Biochemist: The target is a DUF4968 domain-containing protein from Bacteroidota, or possibly one domain of it: MMLRFIVFMLTVLICRQLYSQEKQLILYDSLSSQIVVKIKSGKKIKYSLKGENKEIRTKVCTIEENFMITRRDTVYFESMNTLSVRKFDFAKVILFAYCVGSSSYFFIKFPSIEAFNKAGTFTKVWGVSGLLTNIPASIYLAANPYSYKVYYLSKKGTCIRVVEH

The starting design is a 78-residue minibinder: SKDFNEFMIIFLKILLEFVKKNADPDNEEAKAMILFLETALKSGRYEMAAEYFEYKAAGDDKKALEVAKKLFEEAENN

Backbone model:
């Protein structure tokens, strides 16, 4: 009796897990039908609603056919005016590599305080000023390699579609 | 110059490792960048790599792409 109930409950739980398919948002260009971006649960986004100018920053939790549940609110796709997506920003990444690279190169050329102290005043001033700028910049860029790209939602432009995994 | 090559090796290695670590696996631009950086480091064509990034920084993506194509063509032929 008890074993049969446990097996039944486990079967129900397993079946529920197997039927739970993740959905994702696809933004596509309605003219070309090309996929512009895919958005999965867990992604950070910004959105604005029709008739409002404010962007709302949130995180996608659950995606359904006509709406998404976010960390802040339930958002119906029909009500949305814009959707902004975090994109890996190669300009920031290149600048990061330059800031770290120039700082590393400085320490290769002046591996000791004695070597640095022998340098001329011009080199000391510009070398130290460079480090004071490039080291904080590299820390900021390492933590923030992304920027937001805004997509304006319209029937003739960028459209939302929900697909299953 | 020797100093230029030393800097470029450092820069390219840092850029390569950061893109590999932080870009999404599905990012096609990141895949292309990784391939370019690996090719530049393997070939030793640091002047061409610098030229590419100078055009990218100037916003001239067409010329940057032309430099990248030249680098890949030279790597294939040598």

Where do they meet?

Structural biologist: Mainly along a hydrophobic target helix running from Phe90 to Lys109, with Phe88 on a neighboring strand. The binder lays its first helix along it, and its second and third helices reach the target's Phe90 and Ile94. All structures and binding changes here come from a computational model, not from measurement.

Biochemist: For the first round, what happens to binding if we go with N27D and E54D?

Structural biologist: It is predicted to improve, so the pair enters the baseline, our best design so far. In a binder loop, Asn27 grazes the target's Phe88 and Phe90, while Asp27 grazes only Phe88. Position 54 makes no lasting contact either way. The contacts don't explain the gain.

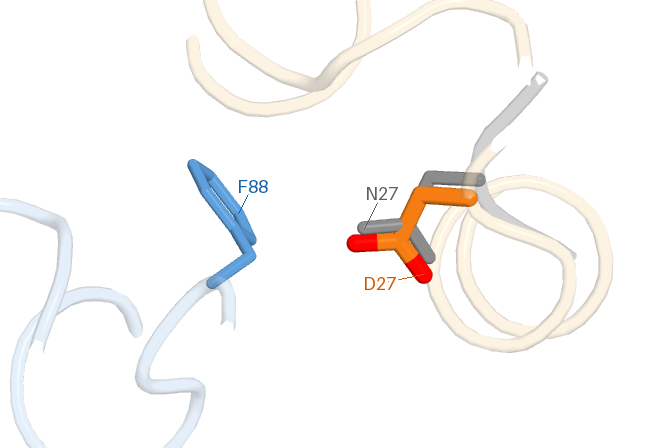
N27D near the target's Phe88, with the old binder laid onto the new pose, the old side chain gray, the new one orange and target residues blue. In every panel, a dashed line is a polar contact in that particular model; the text follows the consensus of the predictions, so the two can differ.

Biochemist: How do I10V and I14S look?

Structural biologist: Very poor; predicted binding falls sharply, with no reliable pose. In the baseline, the binder's Ile10 rests on the target's Gly101 and Tyr105, and Ile14 on Phe96, Ala97 and Val100. Shortening both probably leaves too little hydrophobic surface against the target helix, though I can't divide the blame.

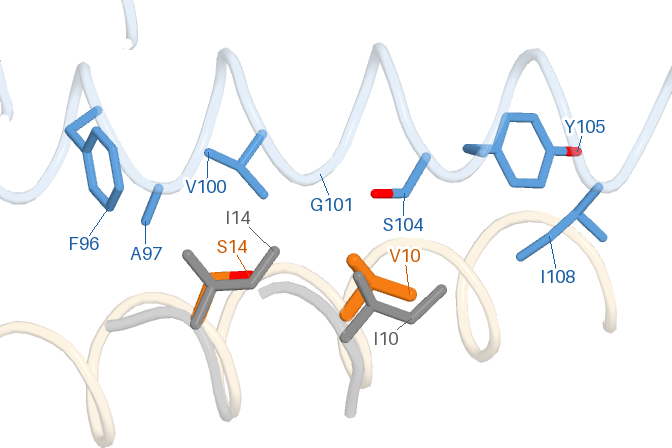
I10V and I14S by the target's Phe96, Ala97, Val100, Gly101 and Tyr105.

Biochemist: In short, what is the expected effect of F53L with L65A?

Structural biologist: They are expected to enhance binding, and both join the baseline. Leu53 keeps the phenylalanine's contact with the target's Ile94, and position 65 stays off the interface. The binder's Lys56 now reaches the target's Phe90 and Ile94, and Ala57 reaches Ile94, although Ile10 leaves Gly101. A smaller residue at 53 may let the third helix settle closer, but L65A could also contribute.

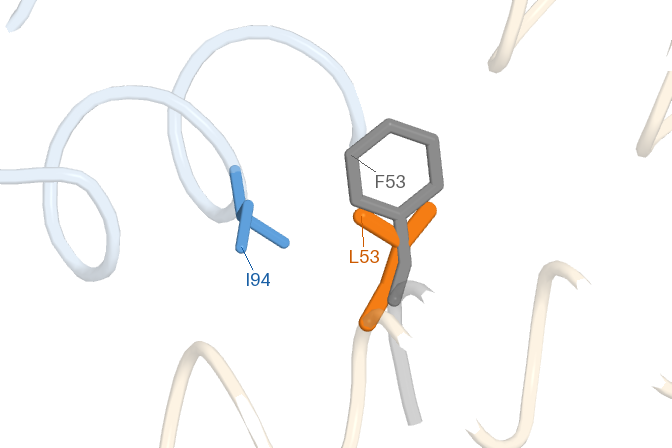
F53L beside the target's Ile94.

Biochemist: What happens if we go with F18L?

Structural biologist: Predicted binding gets much weaker, and no convincing pose remains. The binder's Phe18 sits among the target's Phe88, Val93, Phe96, Ala142 and Pro145. Leucine is hydrophobic too, but presumably lacks the reach and flat face to fill that pocket.

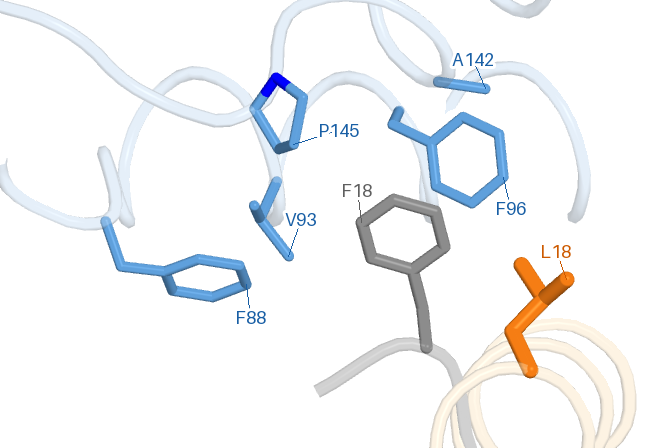
F18L, laid onto the earlier pose, among the target's Phe88, Val93, Phe96, Ala142 and Pro145.

Biochemist: How do F7L and I10M look together?

Structural biologist: Poor; modelled binding deteriorates. The binder's Phe7 spans the target's Tyr98, Gly101, Ser102 and Tyr105, whereas Leu7 keeps only Tyr105. Met10 retains the isoleucine's contact with Ile108 and adds Ser104 and Tyr105, but the binder's Asp3 loses its hydrogen bond to Tyr105. A ring may suit the hollow left by the small Gly101 and Ser102, though neither swap is isolated.

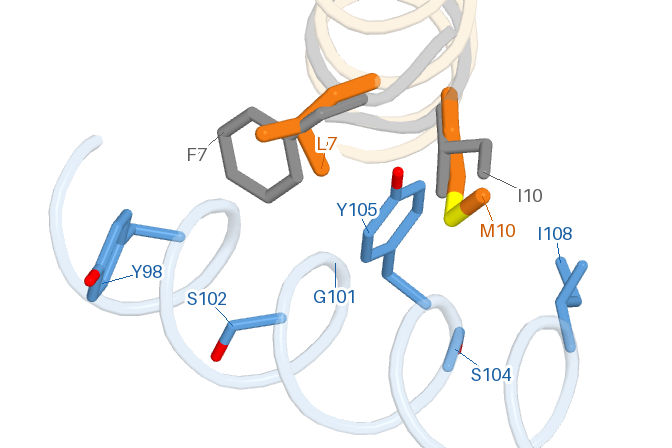
F7L and I10M along the target's Tyr98, Gly101, Ser102, Ser104, Tyr105 and Ile108.

Biochemist: What is the expected effect of L53K?

Structural biologist: Essentially none is expected, so Leu53 stays. Lysine still lies against the target's Ile94, which the binder's Phe11 now touches too. Its hydrocarbon stem can probably stand in for leucine while the charge points toward solvent.

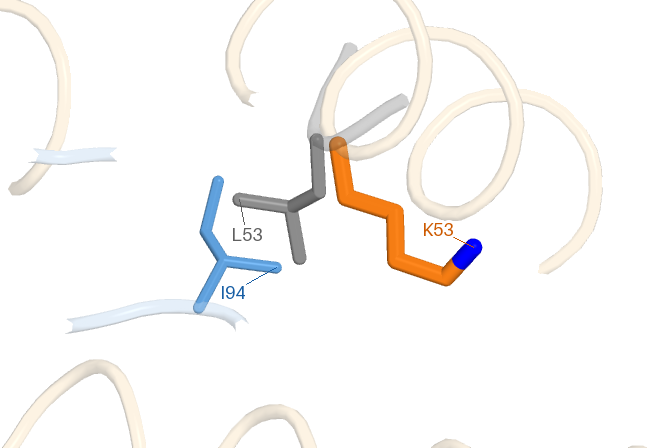
L53K next to the target's Ile94.

Biochemist: What happens to binding with I14T?

Structural biologist: Nothing really; the prediction is roughly unchanged, and we keep Ile14. Threonine preserves the contacts with the target's Ala97 and Val100, and the binder's Phe11 picks up Ile94. Like isoleucine, threonine branches at the beta carbon and offers a methyl group, which may be enough here. The serine in round two has neither feature.

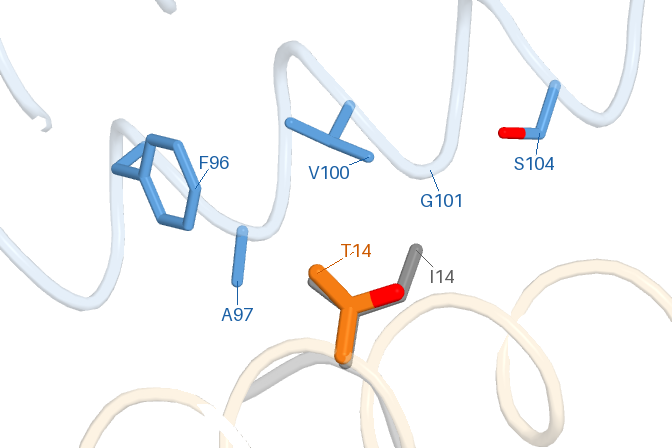
I14T facing the target's Ala97 and Val100.

Biochemist: How do I10P and A23S look?

Structural biologist: Unfavorable; predicted binding drops. Pro10 gives up the isoleucine's contact with the target's Ile108, and the binder's Asp3 loses both its hydrogen bond to Tyr105 and its salt bridge to Lys109. Ser23 touches the target's Phe88 just as alanine does. Proline lacks the backbone hydrogen a helix needs, so I suspect it distorts the start of the first helix.

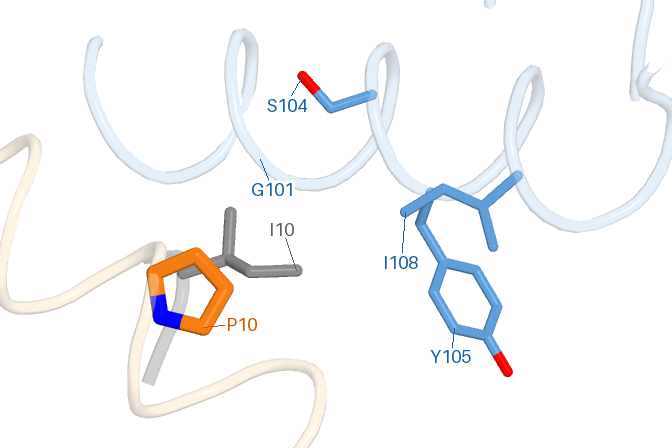
I10P near the target's Gly101, Ser104, Tyr105 and Ile108.

Biochemist: What effect should we expect from L53V with F72Y?

Structural biologist: No real effect in the prediction, so the baseline stands. Val53 still meets the target's Ile94, and position 72 is off the interface before and after. The binder's Lys56 slips off Ile94, while its Asp26 gains a salt bridge to the target's Lys40. Those changes may offset each other.

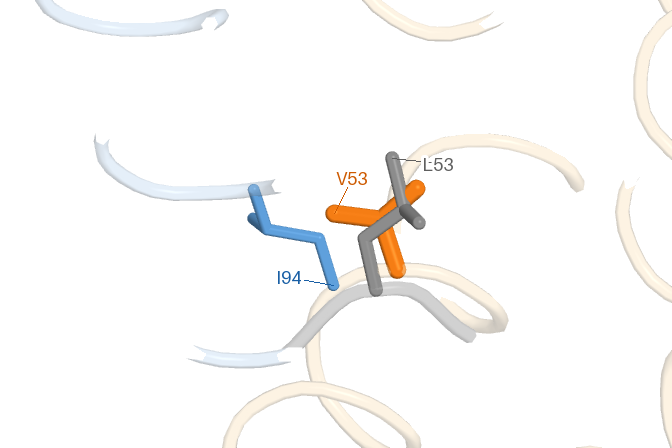
L53V against the target's Ile94.

Biochemist: What happens if we go with L53Y?

Structural biologist: Predicted binding gets far weaker. Tyrosine still touches the target's Ile94, but the binder's Lys56 and Ala57 both lose that residue, and Lys56 also loses Phe90. New contacts from the binder's Ile10 to Gly101, Ile14 to Phe96 and Asp26 to Lys40 don't compensate. The rigid ring probably props the third helix away, which fits Lys56 and Ala57 arriving when Phe53 goes in round three.

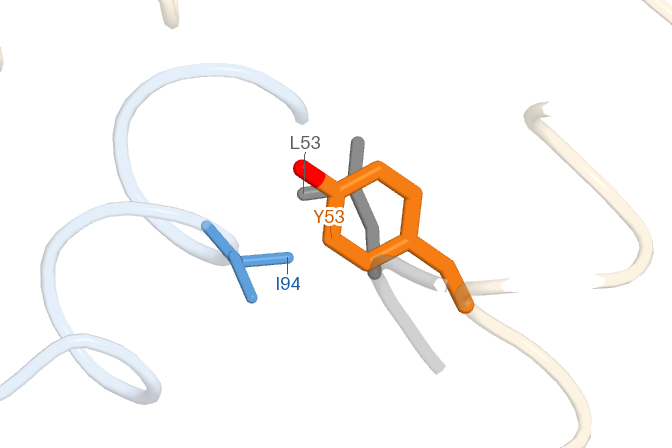
L53Y alongside the target's Ile94.

Biochemist: How does V19S look?

Structural biologist: Promising: modelled binding improves, and Ser19 enters the baseline. Both valine and serine touch the target's Phe88, so the visible change is in the following binder loop. Asp24 gains a salt bridge to the target's Arg86, Asp26 gains one to Lys43, and Asp27 hydrogen-bonds to the backbone of Phe88, while the binder's Ala30 leaves Phe90. The smaller side chain may let this acidic loop approach the target's basic strands.

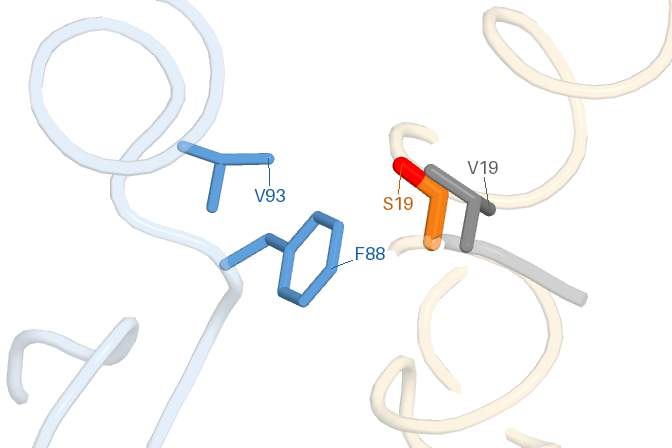
V19S by the target's Phe88 and Val93.

Biochemist: What is the expected effect of F11D with L15V?

Structural biologist: They are expected to diminish binding. The binder's Phe11 covers the target's Ala97 and Tyr98, which Asp11 only brushes. Leu15 spans Val93, Ile94 and Ala97, while Val15 holds only Ile94. The binder's Glu6, Phe7 and Ile10 also lose Lys109, Tyr105 and Ile108 respectively, although Ile14 gains Phe96 and Glu29 pairs with Lys87. A charge facing a nonpolar patch and a shortened neighbor could both be costly.

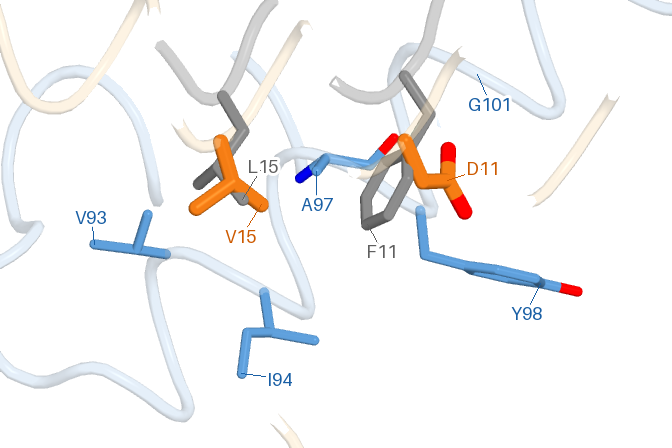
F11D and L15V opposite the target's Val93, Ile94, Ala97, Tyr98 and Gly101.

Biochemist: What happens with F18Y and D26A?

Structural biologist: Binding gets weaker in the prediction. Tyr18 keeps the target's Val93, Phe96 and Pro145 and hydrogen-bonds to the backbone of Ala142, but loses Phe88. Ala26 forfeits the salt bridge to Lys43. The binder's Ser19 and Asn22 also leave Phe88, and Asn22 loses its backbone hydrogen bond to Tyr146, despite gains for Asn22 on Pro145 and Ile10 on Gly101 and Tyr105. The hydroxyl may shift the ring, or the missing charge may loosen the loop.

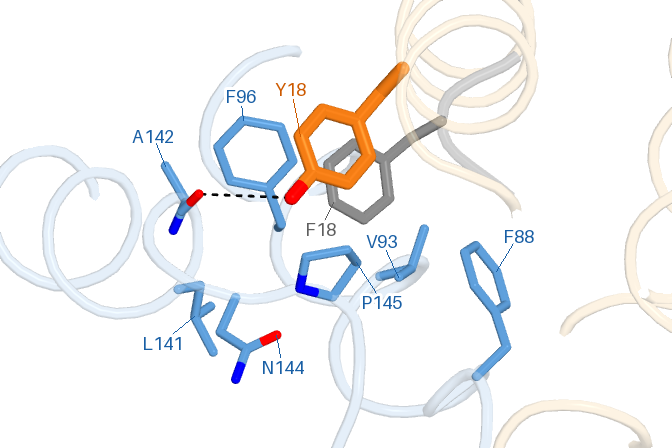
F18Y surrounded by the target's Phe88, Val93, Phe96, Ala142 and Pro145.

Biochemist: How do I14L and A30H look?

Structural biologist: Very poor; computed binding deteriorates badly. Leu14 keeps the target's Val100 but loses Ala97. His30 adds Phe90 to the alanine's contact with Phe88, yet the binder's Ser19 and Ala23 come off Phe88, and Asp24 loses its salt bridge to Arg86. Histidine may wedge the loop away, or leucine's different branching may fit badly; this round can't separate them.

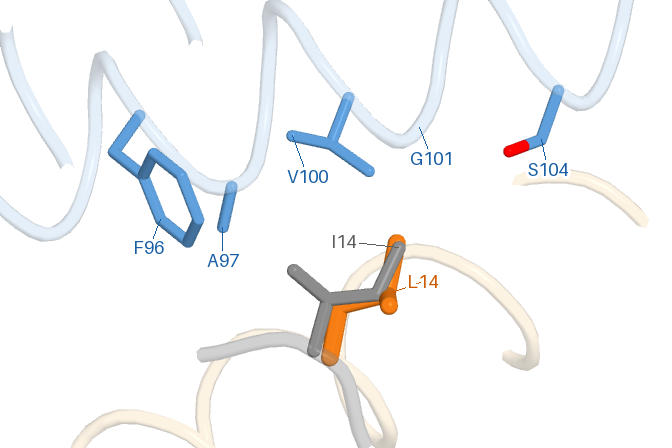
I14L near the target's Phe96, Ala97 and Val100.

Biochemist: What should we expect from L15A and S19I?

Structural biologist: They are expected to weaken binding. Ala15 loses the target's Ile94 and only skims Val93 and Ala97. Ile19 touches Val93 as well as Phe88, but the binder's Asn22 and Ala23 leave Phe88, and Phe18 leaves Ala142. The binder's Phe11, Ile14 and Asn22 gain Ile94, Phe96 and Pro145 respectively, without making up the difference. A gap at 15 and crowding at 19 are both plausible, the latter agreeing with V19S.

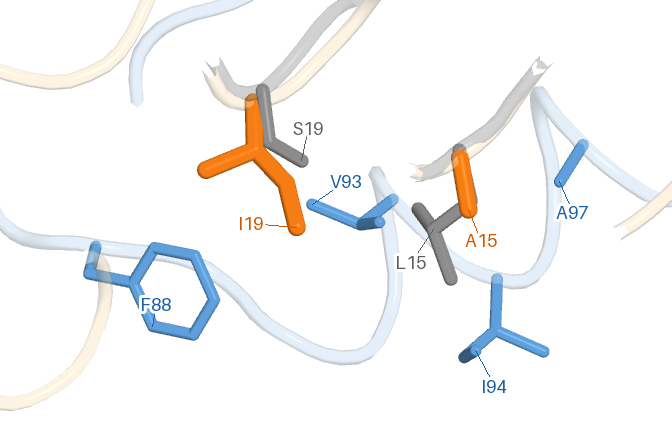
L15A and S19I by the target's Phe88, Val93, Ile94 and Ala97.

Biochemist: What happens if we go with I14Y and L15P?

Structural biologist: Predicted binding collapses, leaving no trustworthy pose. In the baseline these binder positions cover the target's Val93, Ile94, Ala97 and Val100. Tyrosine may be too bulky there, and proline likely disrupts the middle of the binding helix. Either could be enough.

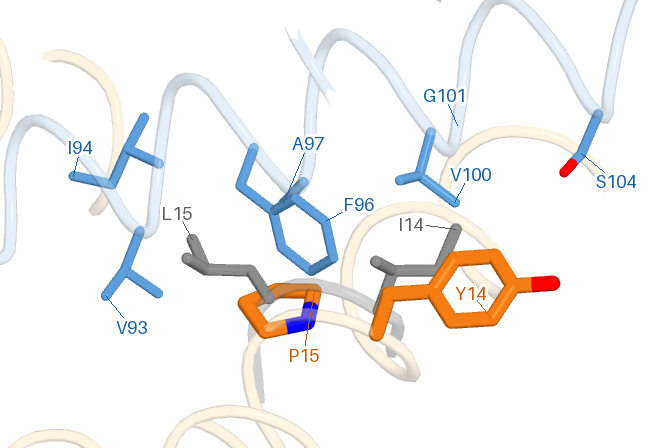
I14Y and L15P at the target's Val93, Ile94, Ala97 and Val100.

Biochemist: How does L53Y look now that the baseline carries Ser19?

Structural biologist: Very poor again; predicted binding drops steeply. Tyr53 keeps the target's Ile94, and the binder's Phe11 gains it, but Lys56 and Ala57 lose it once more, and Asn22 leaves Phe88. The same loss on two backgrounds supports the idea that the ring obstructs the third helix.

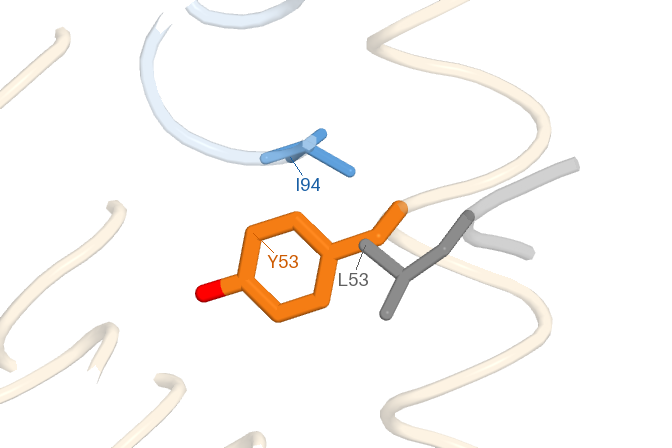
L53Y at the target's Ile94.

Biochemist: Which design comes out best overall?

Structural biologist: The one carrying V19S, N27D, F53L, E54D and L65A. Its interface is confidently modelled, and it is predicted to bind far better than the start: SKDFNEFMIIFLKILLEFSKKNADPDDEEAKAMILFLETALKSGRYEMAAEYLDYKAAGDDKKAAEVAKKLFEEAENN

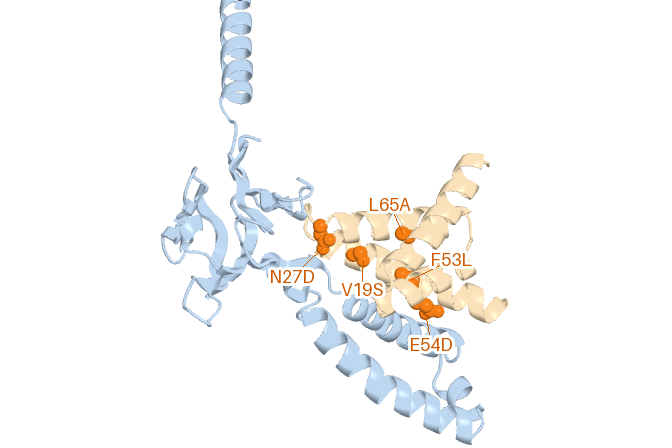
The whole final complex, with the target pale blue, the binder pale orange and side chains that differ from the start as orange spheres.

Biochemist: So what does this target want from a binder?

Structural biologist: The predictions favor a helix with a continuous hydrophobic face. The clearest requirement is the binder's Phe18, in the pocket formed by the target's Phe88, Val93, Phe96, Ala142 and Pro145. Binder position 14 accepts isoleucine or threonine against Ala97 and Val100. Phe7, Ile10, Phe11 and Leu15 also look worth keeping, though that evidence comes from paired swaps.

At the edges, the predictions favor a small serine at binder position 19 and leucine, valine or lysine at 53, beside the target's Ile94. The best design also sets acidic residues against the target's basic ones: Asp3 and Glu6 toward Lys109, and Asp24 and Asp26 toward Lys43, with Asp24 reaching Arg86 too.

The clearest things to avoid are leucine at binder position 18 and tyrosine at 53. With less certainty, the predictions also disfavor proline in the first helix, a charge at 11, shorter side chains at 15 and bulk at 19 or 30.